# Swapping residues in a nanobody against a molybdenum-dependent regulator

Target, a molybdenum-dependent transcriptional regulator from Pseudomonas: MSLPTLLSQHIVRRPQRIALLQHIAEQGSITRAAKSAGLSYKAAWDAIDELNNLAQKPLVERSVGGKGGGGAKLSSEGERVLRLYQKLQALQAQVLEAAEEASDLDLLGRLMLRTSARNQLHGKVVAIDAQGRNDRIRLELAEGLLIDAQITHDSTLRLELETGTEVVALIKAGWLELLGIDQAATHGNNCLKGTIEEILDAEDSPSEVRIGLPNGQTLCALAEPLHLKNLGLAAGKPVQVQFAPSNILLGTPL

Starting nanobody, numbered sequentially rather than by an antibody scheme: QVQLQQSGGGLVQAGGSLRLSCAASGRTSDIRIMGWFRQAPGKEREFVGGIFWGGSYTTYADSVRGRFTISRDDAKATVYLQMNSLKPEDTAVYYCATGNALGLLTDESYYDIWGQGTQVTVSS

The predicted pose of the binder on its target:
Amino acid sequence: MSLPTLLSQHIVRRPQRIALLQHIAEQGSITRAAKSAGLSYKAAWDAIDELNNLAQKPLVERSVGGKGGGGAKLSSEGERVLRLYQKLQALQAQVLEAAEEASDLDLLGRLMLRTSARNQLHGKVVAIDAQGRNDRIRLELAEGLLIDAQITHDSTLRLELETGTEVVALIKAGWLELLGIDQAATHGNNCLKGTIEEILDAEDSPSEVRIGLPNGQTLCALAEPLHLKNLGLAAGKPVQVQFAPSNILLGTPL
Amino acid sequence: QVQLQQSGGGLVQAGGSLRLSCAASGRTSDIRIMGWFRQAPGKEREFVGGIFWGGSYTTYADSVRGRFTISRDDAKATVYLQMNSLKPEDTAVYYCATGNALGLLTDESYYDIWGQGTQVTVSS
């Protein structure tokens, strides 16, 4: 398993361990770094030992001797790992903003990001309304089916958006709110009606709700089981899905 | 709260034209969509055409596409339905309606506030 693959697993599954490396570099003290990373002293040492065992070289060098026991610094390999982690984070942000097509975003989600950003709605720009530092982008998903996205003006320019541009709207599953079919949507939000195709329960987390839209596209929302029960939502039932324009990321093909 | 006042309508011969008006008053900044619907005797209410408030996007039912046109006068907060080449099957009560959320223009459940209705009769 390559070092970038190991880092990707720790970014997704154990972010406190990478944060521990950063705090050690900044503070020179495992005790303080553990506090900053939200770990006990024992947990911090266990994490350091695990990281050292996974790497070919020690990532943290211990200070030995004297009354200065407990001092620590990153080795040269630890510093390289931290720099690679920071570069990967920056690239992930850039890749999400620069995604060309829905298939590229799905592949990236599988390879680089294990996220709840499960929703990719294909659409076409029909209006752009400049609002200072932000723009409101109106998208047609199908004839008569419209949503708004609010993005920065810099993003509008970088994506070269204009009326007629084909785009993909990205929305995290956790940012979709389920309403009963008769509930009023919040003013200013997008609101799409669909039919629940499937609910996937989980013991210690929100249920995944898959929703078919009139245009054939599918949404995945996260919902607490009690919320679903209170609204009487089940497979085959109609539902509304609302989301704020500011919760949408846009991408274009190259 | 938004209030809608409709005007226009009446009797016209087949092939003729009419123009319906729908004036909005009150909290018109809440309007996101506006649509025209119609209901013929003994039939369900059906979508005619709709417009996104604050833009130029319009869409129409297939049965009226190319014959009916929606326009807007922002200064008067008024929407018009220009109906040309009228047919006897266009005979109905026409309603305008508004909604405060963006979504599907053709689905009447997206519309909260409805006008009083205007009769249009097309004689053969």
């Amino acid at each position: 398993m390559s070092l970038p693959t190991l880092l990707s697993q720790h970014i997704v599954r154990r972010p406190q361990r990478i944060a521990l490396l950063q705090h050690i570099a900044e503070q020179g003290s495992i005790t303080r770094a553990a506090k900053s990373a939200g770990l006990s002293y024992k947990a911090a040492w266990d994490a350091i030992d695990e990281l050292n065992n996974l790497a070919q070289k020690p990532l943290v060098e211990r200070s030995v001797g004297g009354k200065g026991g407990g001092g620590a610094k990153l080795s040269s390999e630890g510093e390289r790992v931290l720099r690679l982690y920071q570069k990967l984070q920056a690239l992930q942000a850039q890749v999400l903003e620069a995604a060309e097509e829905a298939s590229d975003l799905d592949l990236l989600g599988r390879l680089m990001l294990r996220t709840s950003a499960r929703n990719q709605l294909h659409g076409k720009v029909v209006a752009i309304d400049a609002q200072g530092r932000n723009d409101r982008i109106r998208l047609e998903l199908a004839e008569g089916l419209l949503i708004d996205a609010q993005i920065t003006h810099d993003s509008t320019l970088r994506l070269e958006l204009e009326t007629g541009t084909e785009v993909v709207a990205l929305i995290k599953a956790g940012w979709l709110e389920l309403l009963g079919i008769d509930q009023a949507a919040t003013h200013g939000n997008n609101c799409l009606k669909g039919t629940i195709e499937e609910i996937l329960d989980a013991e210690d987390s929100p249920s995944e709700v898959r929703i078919g839209l009139p245009n054939g596209q599918t949404l995945c929302a996260l919902a607490e089981p009690l919320h679903l029960k209170n609204l009487g939502l089940a497979a085959g039932k109609p539902v509304q899905v609302q989301f704020a324009p500011s919760n949408i990321l846009l991408g274009t093909p190259l | 709260q938004v209030q809608l006042q409709q005007s226009g309508g009446g009797l016209v011969q087949a092939g003729g034209s009419l123009r319906l008006s729908c004036a909005a008053s009150g909290r018109t900044s809440d309007i996101r969509i506006m649509g025209w619907f119609r209901q013929a005797p003994g039939k369900e209410r059906e979508f005619v055409g709709g417009i996104f408030w604050g833009g130029s996007y319009t869409t129409y039912a297939d049965s009226v596409r190319g014959r009916f046109t929606i326009s807007r006068d922002d200064a008067k907060a008024t929407v018009y339905l220009q109906m040309n080449s009228l047919k006897p099957e266009d005979t109905a009560v026409y309603y305008c309606a508004t909604g405060n959320a963006l979504g599907l223009l053709t689905d009447e459940s997206y519309y909260d506030i409805w006008g009083q209705g205007t009769q249009v009769t097309v004689s053969s």

Every structure and binding verdict here comes from computer prediction, not measurement.

## S29V and S109L

The starting nanobody is our first reference. Its S29, in CDR1, grazes target H187, and its S109, in CDR3, hydrogen-bonds to target K193. Does swapping them for valine and leucine enhance binding?

Prediction: No, binding is diminished, so the reference stays. V29 makes no lasting contact, and L109 rests against target I181 and K193. Trading a polar partner of lysine for a greasy one may contribute, though neither swap is tested alone.

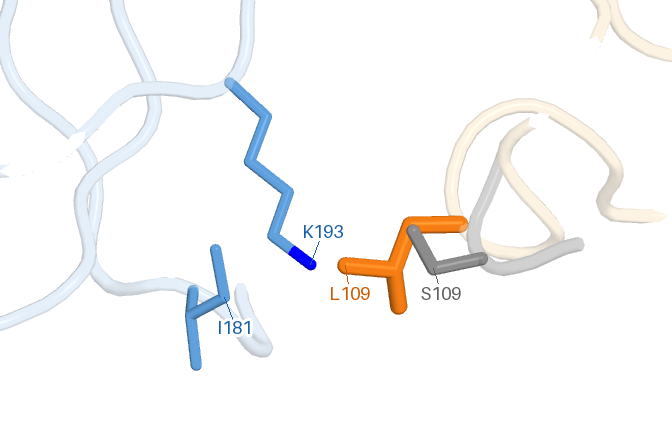
S109L beside target I181 and K193, with the old side chain gray, the new one orange and target residues blue. In every panel, a dashed line is a polar contact in that particular model; some don't hold up in repeat predictions, and the text doesn't count them.

## N100D, A101H and L104I

In CDR3, N100 brushes target H187 and G188, A101 brushes target A185, N189 and C191, and L104 leans on target L145. Is binding tighter or looser after these swaps?

Prediction: Much looser, and the swaps are dropped. No reliable bound structure emerges. Added charge, bulk or branching could each disturb the loop.

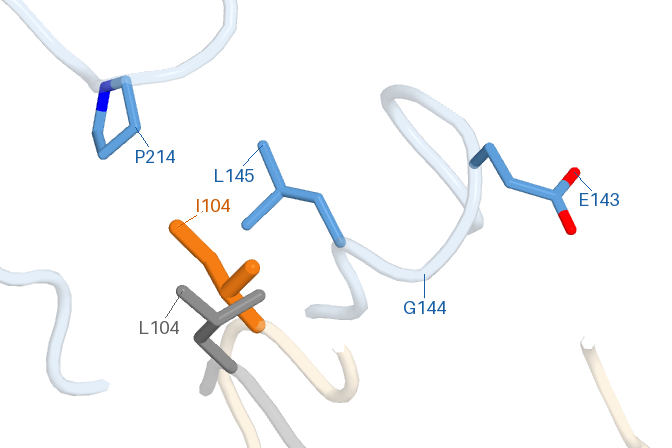
L104I with target E143, G144, L145 and P214.

## S29R

Nanobody S29 lies at the fringe, just reaching target H187. With arginine here, is the variant better, worse or the same as the reference?

Prediction: About the same, so serine stays. R29 also only skims H187, suggesting that this position has little to grip.

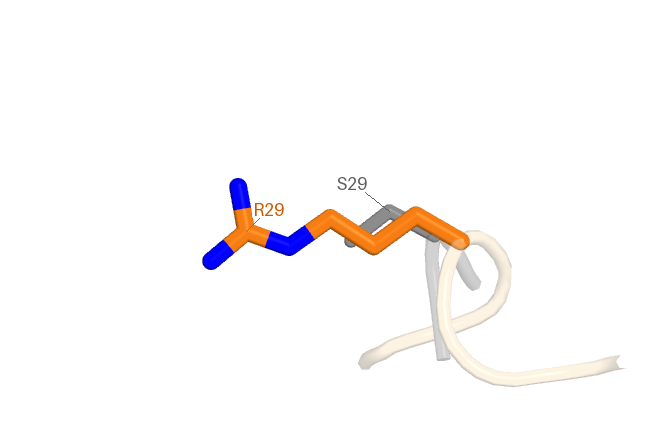
S29R, with no target residue near enough to draw.

## D30E, N100S, G103L and Y110Q

CDR1's D30 rests on target H187, which CDR3's N100 grazes. Nanobody G103 pairs backbones with target L146, while Y110 lies against target C191 and K193 and hydrogen-bonds to their backbone. Are these swaps bad news for binding?

Prediction: Yes, very bad news, and none is kept. The variant has no dependable placement on the target. G103L is one suspect, since leucine could crowd a backbone pairing that glycine permits.

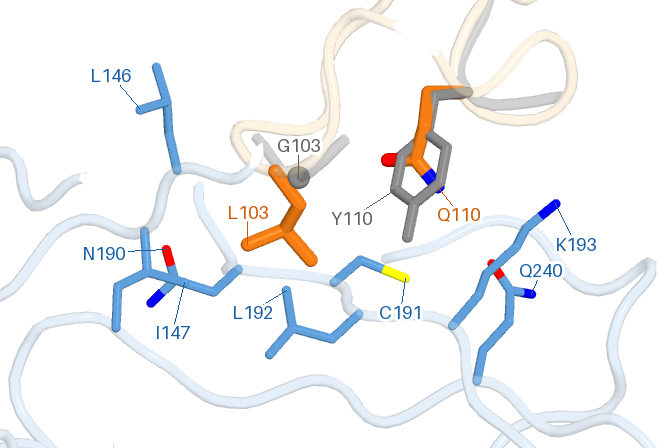
G103L and Y110Q laid onto the reference pose, near target L146, I147, C191 and K193.

## G55S, N100T, L102I and L104M

CDR2's G55 has no stable contact. In CDR3, N100 grazes target H187 and G188, and L104 meets target L145. Nanobody L102 covers target L146, I147 and D148 and pairs backbones with target C191. Are the swaps expected to enhance or reduce affinity?

Prediction: Enhance it, making this the new reference. T100 sits against H187, hydrogen-bonds to it and pairs backbones with G188. I102 adds a backbone bond to target N189, M104 also reaches target G144, and S55 brushes target A127 and R138. Nanobody D107 gains a salt bridge to target K193.

Threonine and isoleucine favor extended backbones, which may help CDR3 align with the target, but the credit belongs to the whole set.

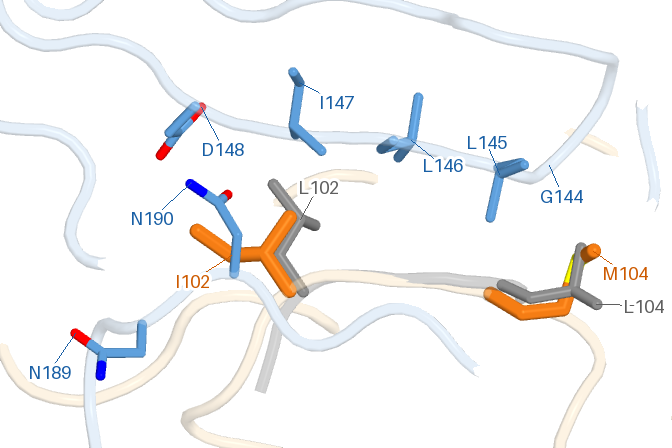
L102I and L104M along target G144 to D148, N189 and N190.

## F52Y, G103T and M104Y

CDR2's F52 lies against target R138, L146 and D148. In CDR3, G103 pairs backbones with L146, and M104 contacts target G144 and L145. Is binding enhanced in this variant?

Prediction: No, it is greatly diminished, and the reference holds. Y52 hydrogen-bonds to the L146 backbone but leaves R138 and D148, while Y104 keeps methionine's partners. T103 gives up the L146 pairing and bonds to the backbone of target C191. Both replacements of G103 accompany large predicted losses, hinting that a side chain fits poorly there, although other swaps cloud each case.

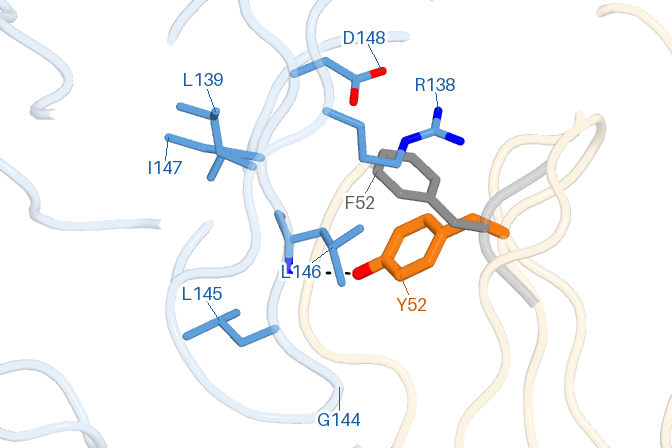
F52Y near target R138, L146 and D148.

## Y57N and T100N

CDR2's Y57 lies across target V126, E140 and L146, hydrogen-bonding to E140 and the backbone of target G144. CDR3's T100 engages target H187 and G188. Does asparagine at both positions tighten or loosen binding?

Prediction: It loosens binding sharply, so both swaps are discarded. No trustworthy complex is modelled. The starting nanobody docks with N100, which makes Y57N the likelier cause: asparagine lacks tyrosine's reach and broad ring.

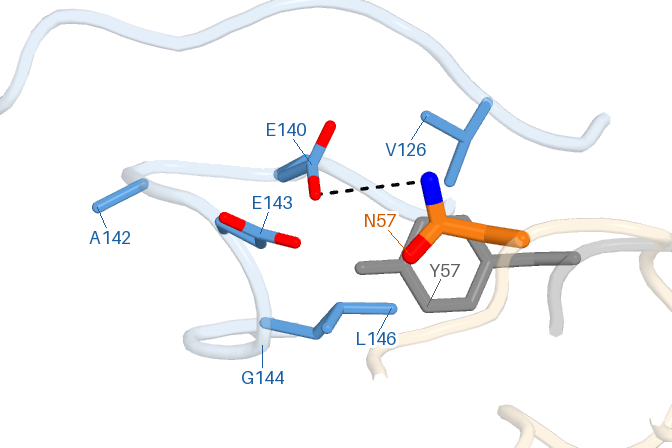
Y57N near target V126, E140, G144 and L146.

## F52G and D107P

Nanobody F52 covers target R138, L146 and D148, and CDR3's D107 forms a salt bridge with target K193. How does a variant with glycine and proline in their places compare with the reference?

Prediction: It binds worse and is set aside. G52 scarcely reaches R138, and P107 has no persistent contact. Losing a nonpolar side chain, a charge pair or both could explain the decline.

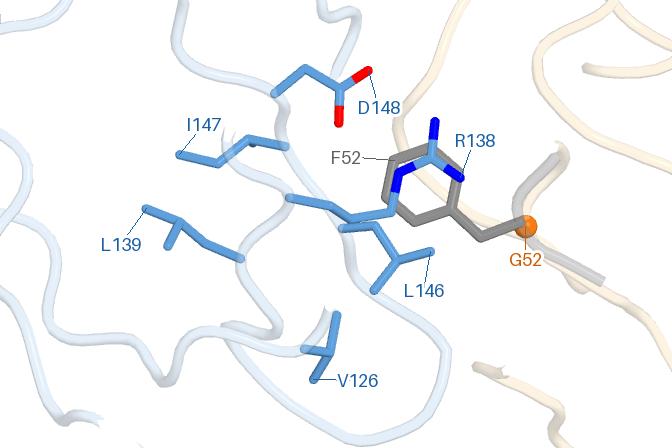
F52G near target V126, R138, L146 and D148.

## F52Y, S55G, T100P and I102F

In CDR2, F52 contacts target R138, L146 and D148, while S55 grazes target A127 and R138. In CDR3, T100 hydrogen-bonds to target H187, and I102 covers target L146 to D148. Is this combination bad news for binding?

Prediction: Yes, so the reference is unchanged. Y52 gains a hydrogen bond to R138, but G55 loses touch and P100 cannot keep the bond to H187. F102 trades L146 and I147 for target G188 and N190, and nanobody D107 loses its salt bridge. The ring at 102 may suit this hydrophobic patch less well than isoleucine does.

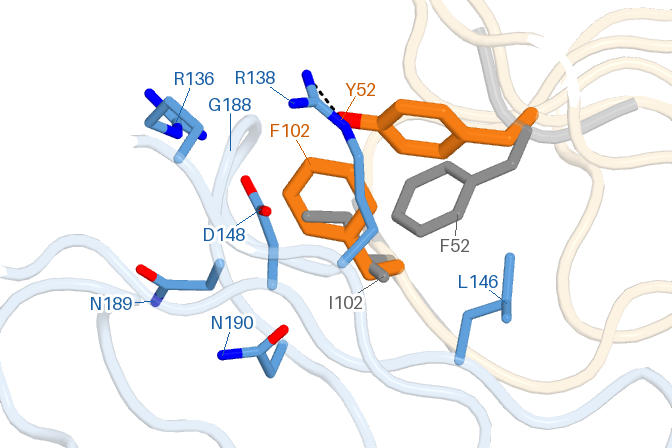
I102F and F52Y near target R138, L146, D148 and G188 to N190.

## F52M

Here only nanobody F52 changes, giving up the ring that meets target R138, L146 and D148. Should methionine raise or lower affinity?

Prediction: Raise it, and M52 joins the reference. It keeps R138 and L146 but leaves D148, while nanobody L105 regains contact with target G144. A flexible nonpolar chain may fit between leucine and arginine's hydrocarbon stem better than a rigid ring, while filling space that glycine leaves empty.

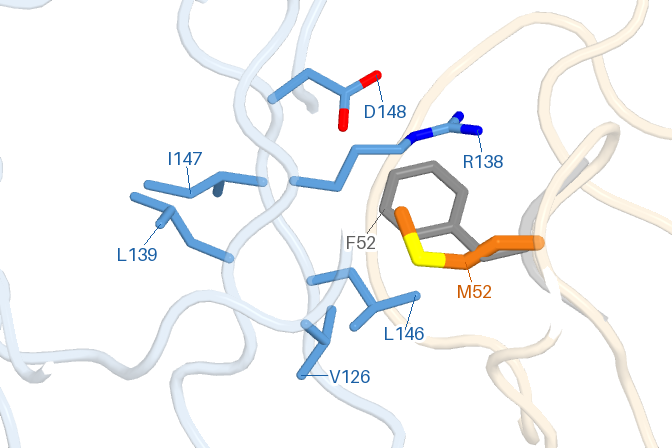
F52M near target V126, R138, L146 and D148.

## S56D and A101T

CDR2's S56 has no regular partner, and CDR3's A101 lightly touches target A185, N189 and C191. Do aspartate and threonine enhance binding?

Prediction: Yes, and both carry forward. T101 settles against A185, perhaps filling a small gap, since the bulkier histidine appears in a variant that fails to dock reliably. D56 still has no partner, so contacts do not explain any share it has in the gain.

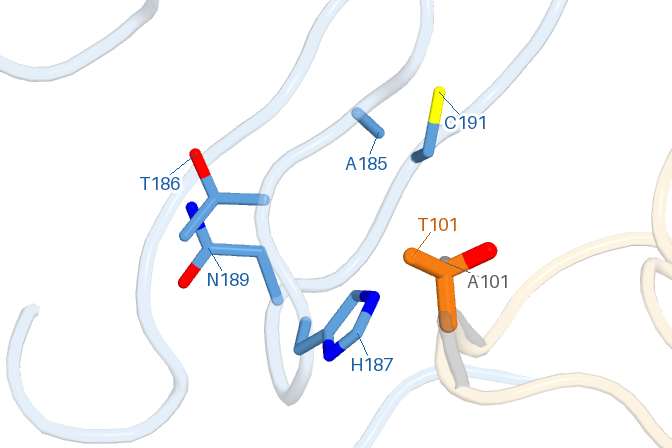
A101T among target A185, H187, N189 and C191.

## Y57W

Nanobody Y57 combines ring contacts on target V126 and L146 with hydrogen bonds to target E140 and the G144 backbone. Is binding tighter or looser with tryptophan?

Prediction: Far looser, so tyrosine stays. W57 still covers V126 and L146, but both hydrogen bonds vanish, as does the salt bridge from nanobody D107. Taken with Y57N, this suggests that the site needs both a ring and a precisely placed hydroxyl.

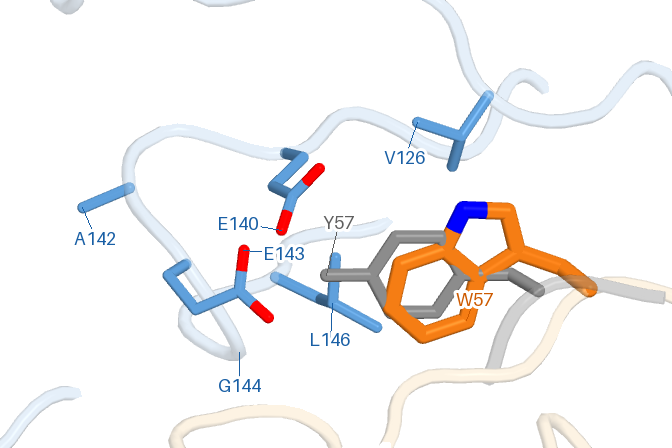
Y57W near target V126, E140, G144 and L146.

## G54Y and S55D

In CDR2, G54 makes no sustained contact and S55 just reaches target A127. Is this variant better, worse or the same for binding?

Prediction: Worse, and it is not kept. D55 contacts A127 and forms a salt bridge with target R138, yet nanobody W53 loses its backbone bond to that arginine. Y54 finds no partner. Replacing glycine may strain the loop enough to outweigh the new charge pair.

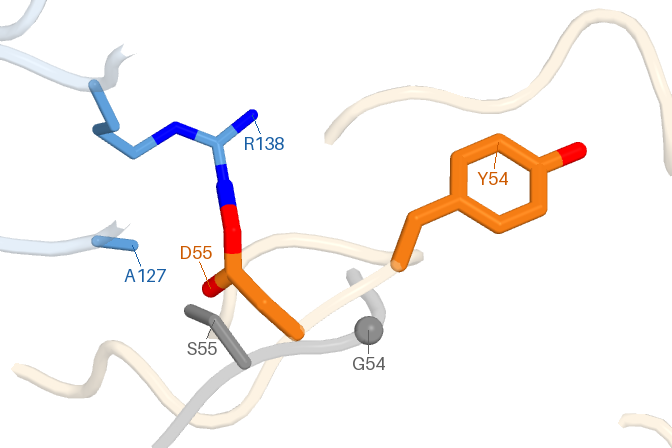
S55D and G54Y beside target A127 and R138.

## M104L, D107E and Y110Q

In CDR3, M104 contacts target G144 and L145, and D107 pairs with target K193. Nanobody Y110 rests on K193 and target C191, hydrogen-bonding to the C191 backbone. Are these swaps bad news for binding?

Prediction: No, they are good news, and this becomes the reference. L104 meets target L145 and P214. The longer E107 keeps the salt bridge and also lies against K193, perhaps making up for the lost tyrosine ring, while Q110 preserves the C191 bond. Nanobody T101 shifts from target A185 to C191, and S109 releases K193. Y110Q also appears in an earlier variant with a large predicted loss, showing how hard it is to judge one swap from a group.

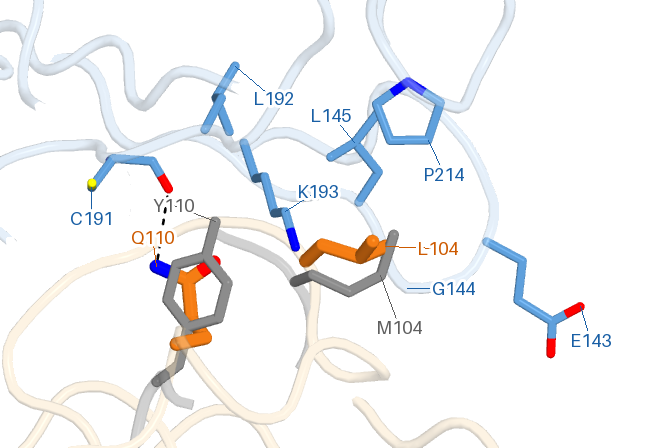
M104L and Y110Q near target L145, P214, C191 and K193.

## The resulting design

This last reference is the best overall, with a confidently modelled interface and far stronger predicted binding than the start. It carries F52M, G55S, S56D, N100T, A101T, L102I, D107E and Y110Q, with position 104 back to leucine.

Final nanobody: QVQLQQSGGGLVQAGGSLRLSCAASGRTSDIRIMGWFRQAPGKEREFVGGIMWGSDYTTYADSVRGRFTISRDDAKATVYLQMNSLKPEDTAVYYCATGTTIGLLTEESQYDIWGQGTQVTVSS

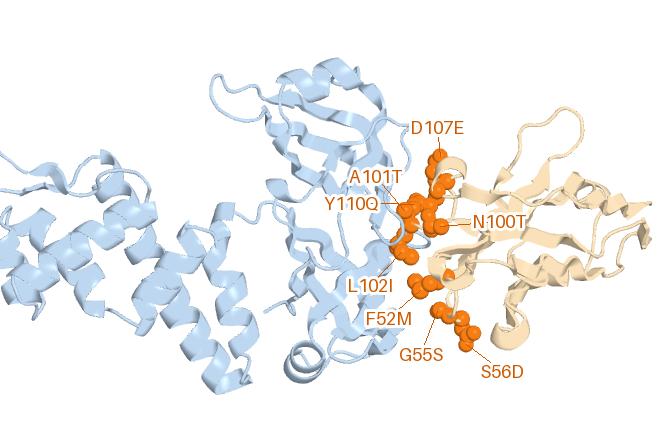
The final complex, with the target pale blue, the nanobody pale orange and side chains that differ from the start as orange spheres.

## What this target wants

The predictions favor a CDR3 that pairs its backbone with target G144, L146, G188, N189 and C191. Supporting this are small threonines at nanobody positions 100 and 101, glycine at 103, and aliphatic side chains at 102, 104 and 105 against target L145 to I147. An acid at 107 complements target K193, and glutamine at 110 suffices to bond to C191. Most of these preferences come from grouped swaps and remain tentative.

The clearest evidence comes from single swaps in CDR2. Tyrosine is favored at 57, bonding to target E140 and G144, and flexible, nonpolar methionine at 52, against target R138 and L146. Nanobody T59 and framework R65 provide polar partners for target E143.

The predictions argue against replacing Y57 and, less firmly, against a side chain at 103, glycine or tyrosine at 52, and bulky rings at 54, 101, 102 or 104. A new hydrogen bond or salt bridge is not favored when it comes at the expense of the existing fit.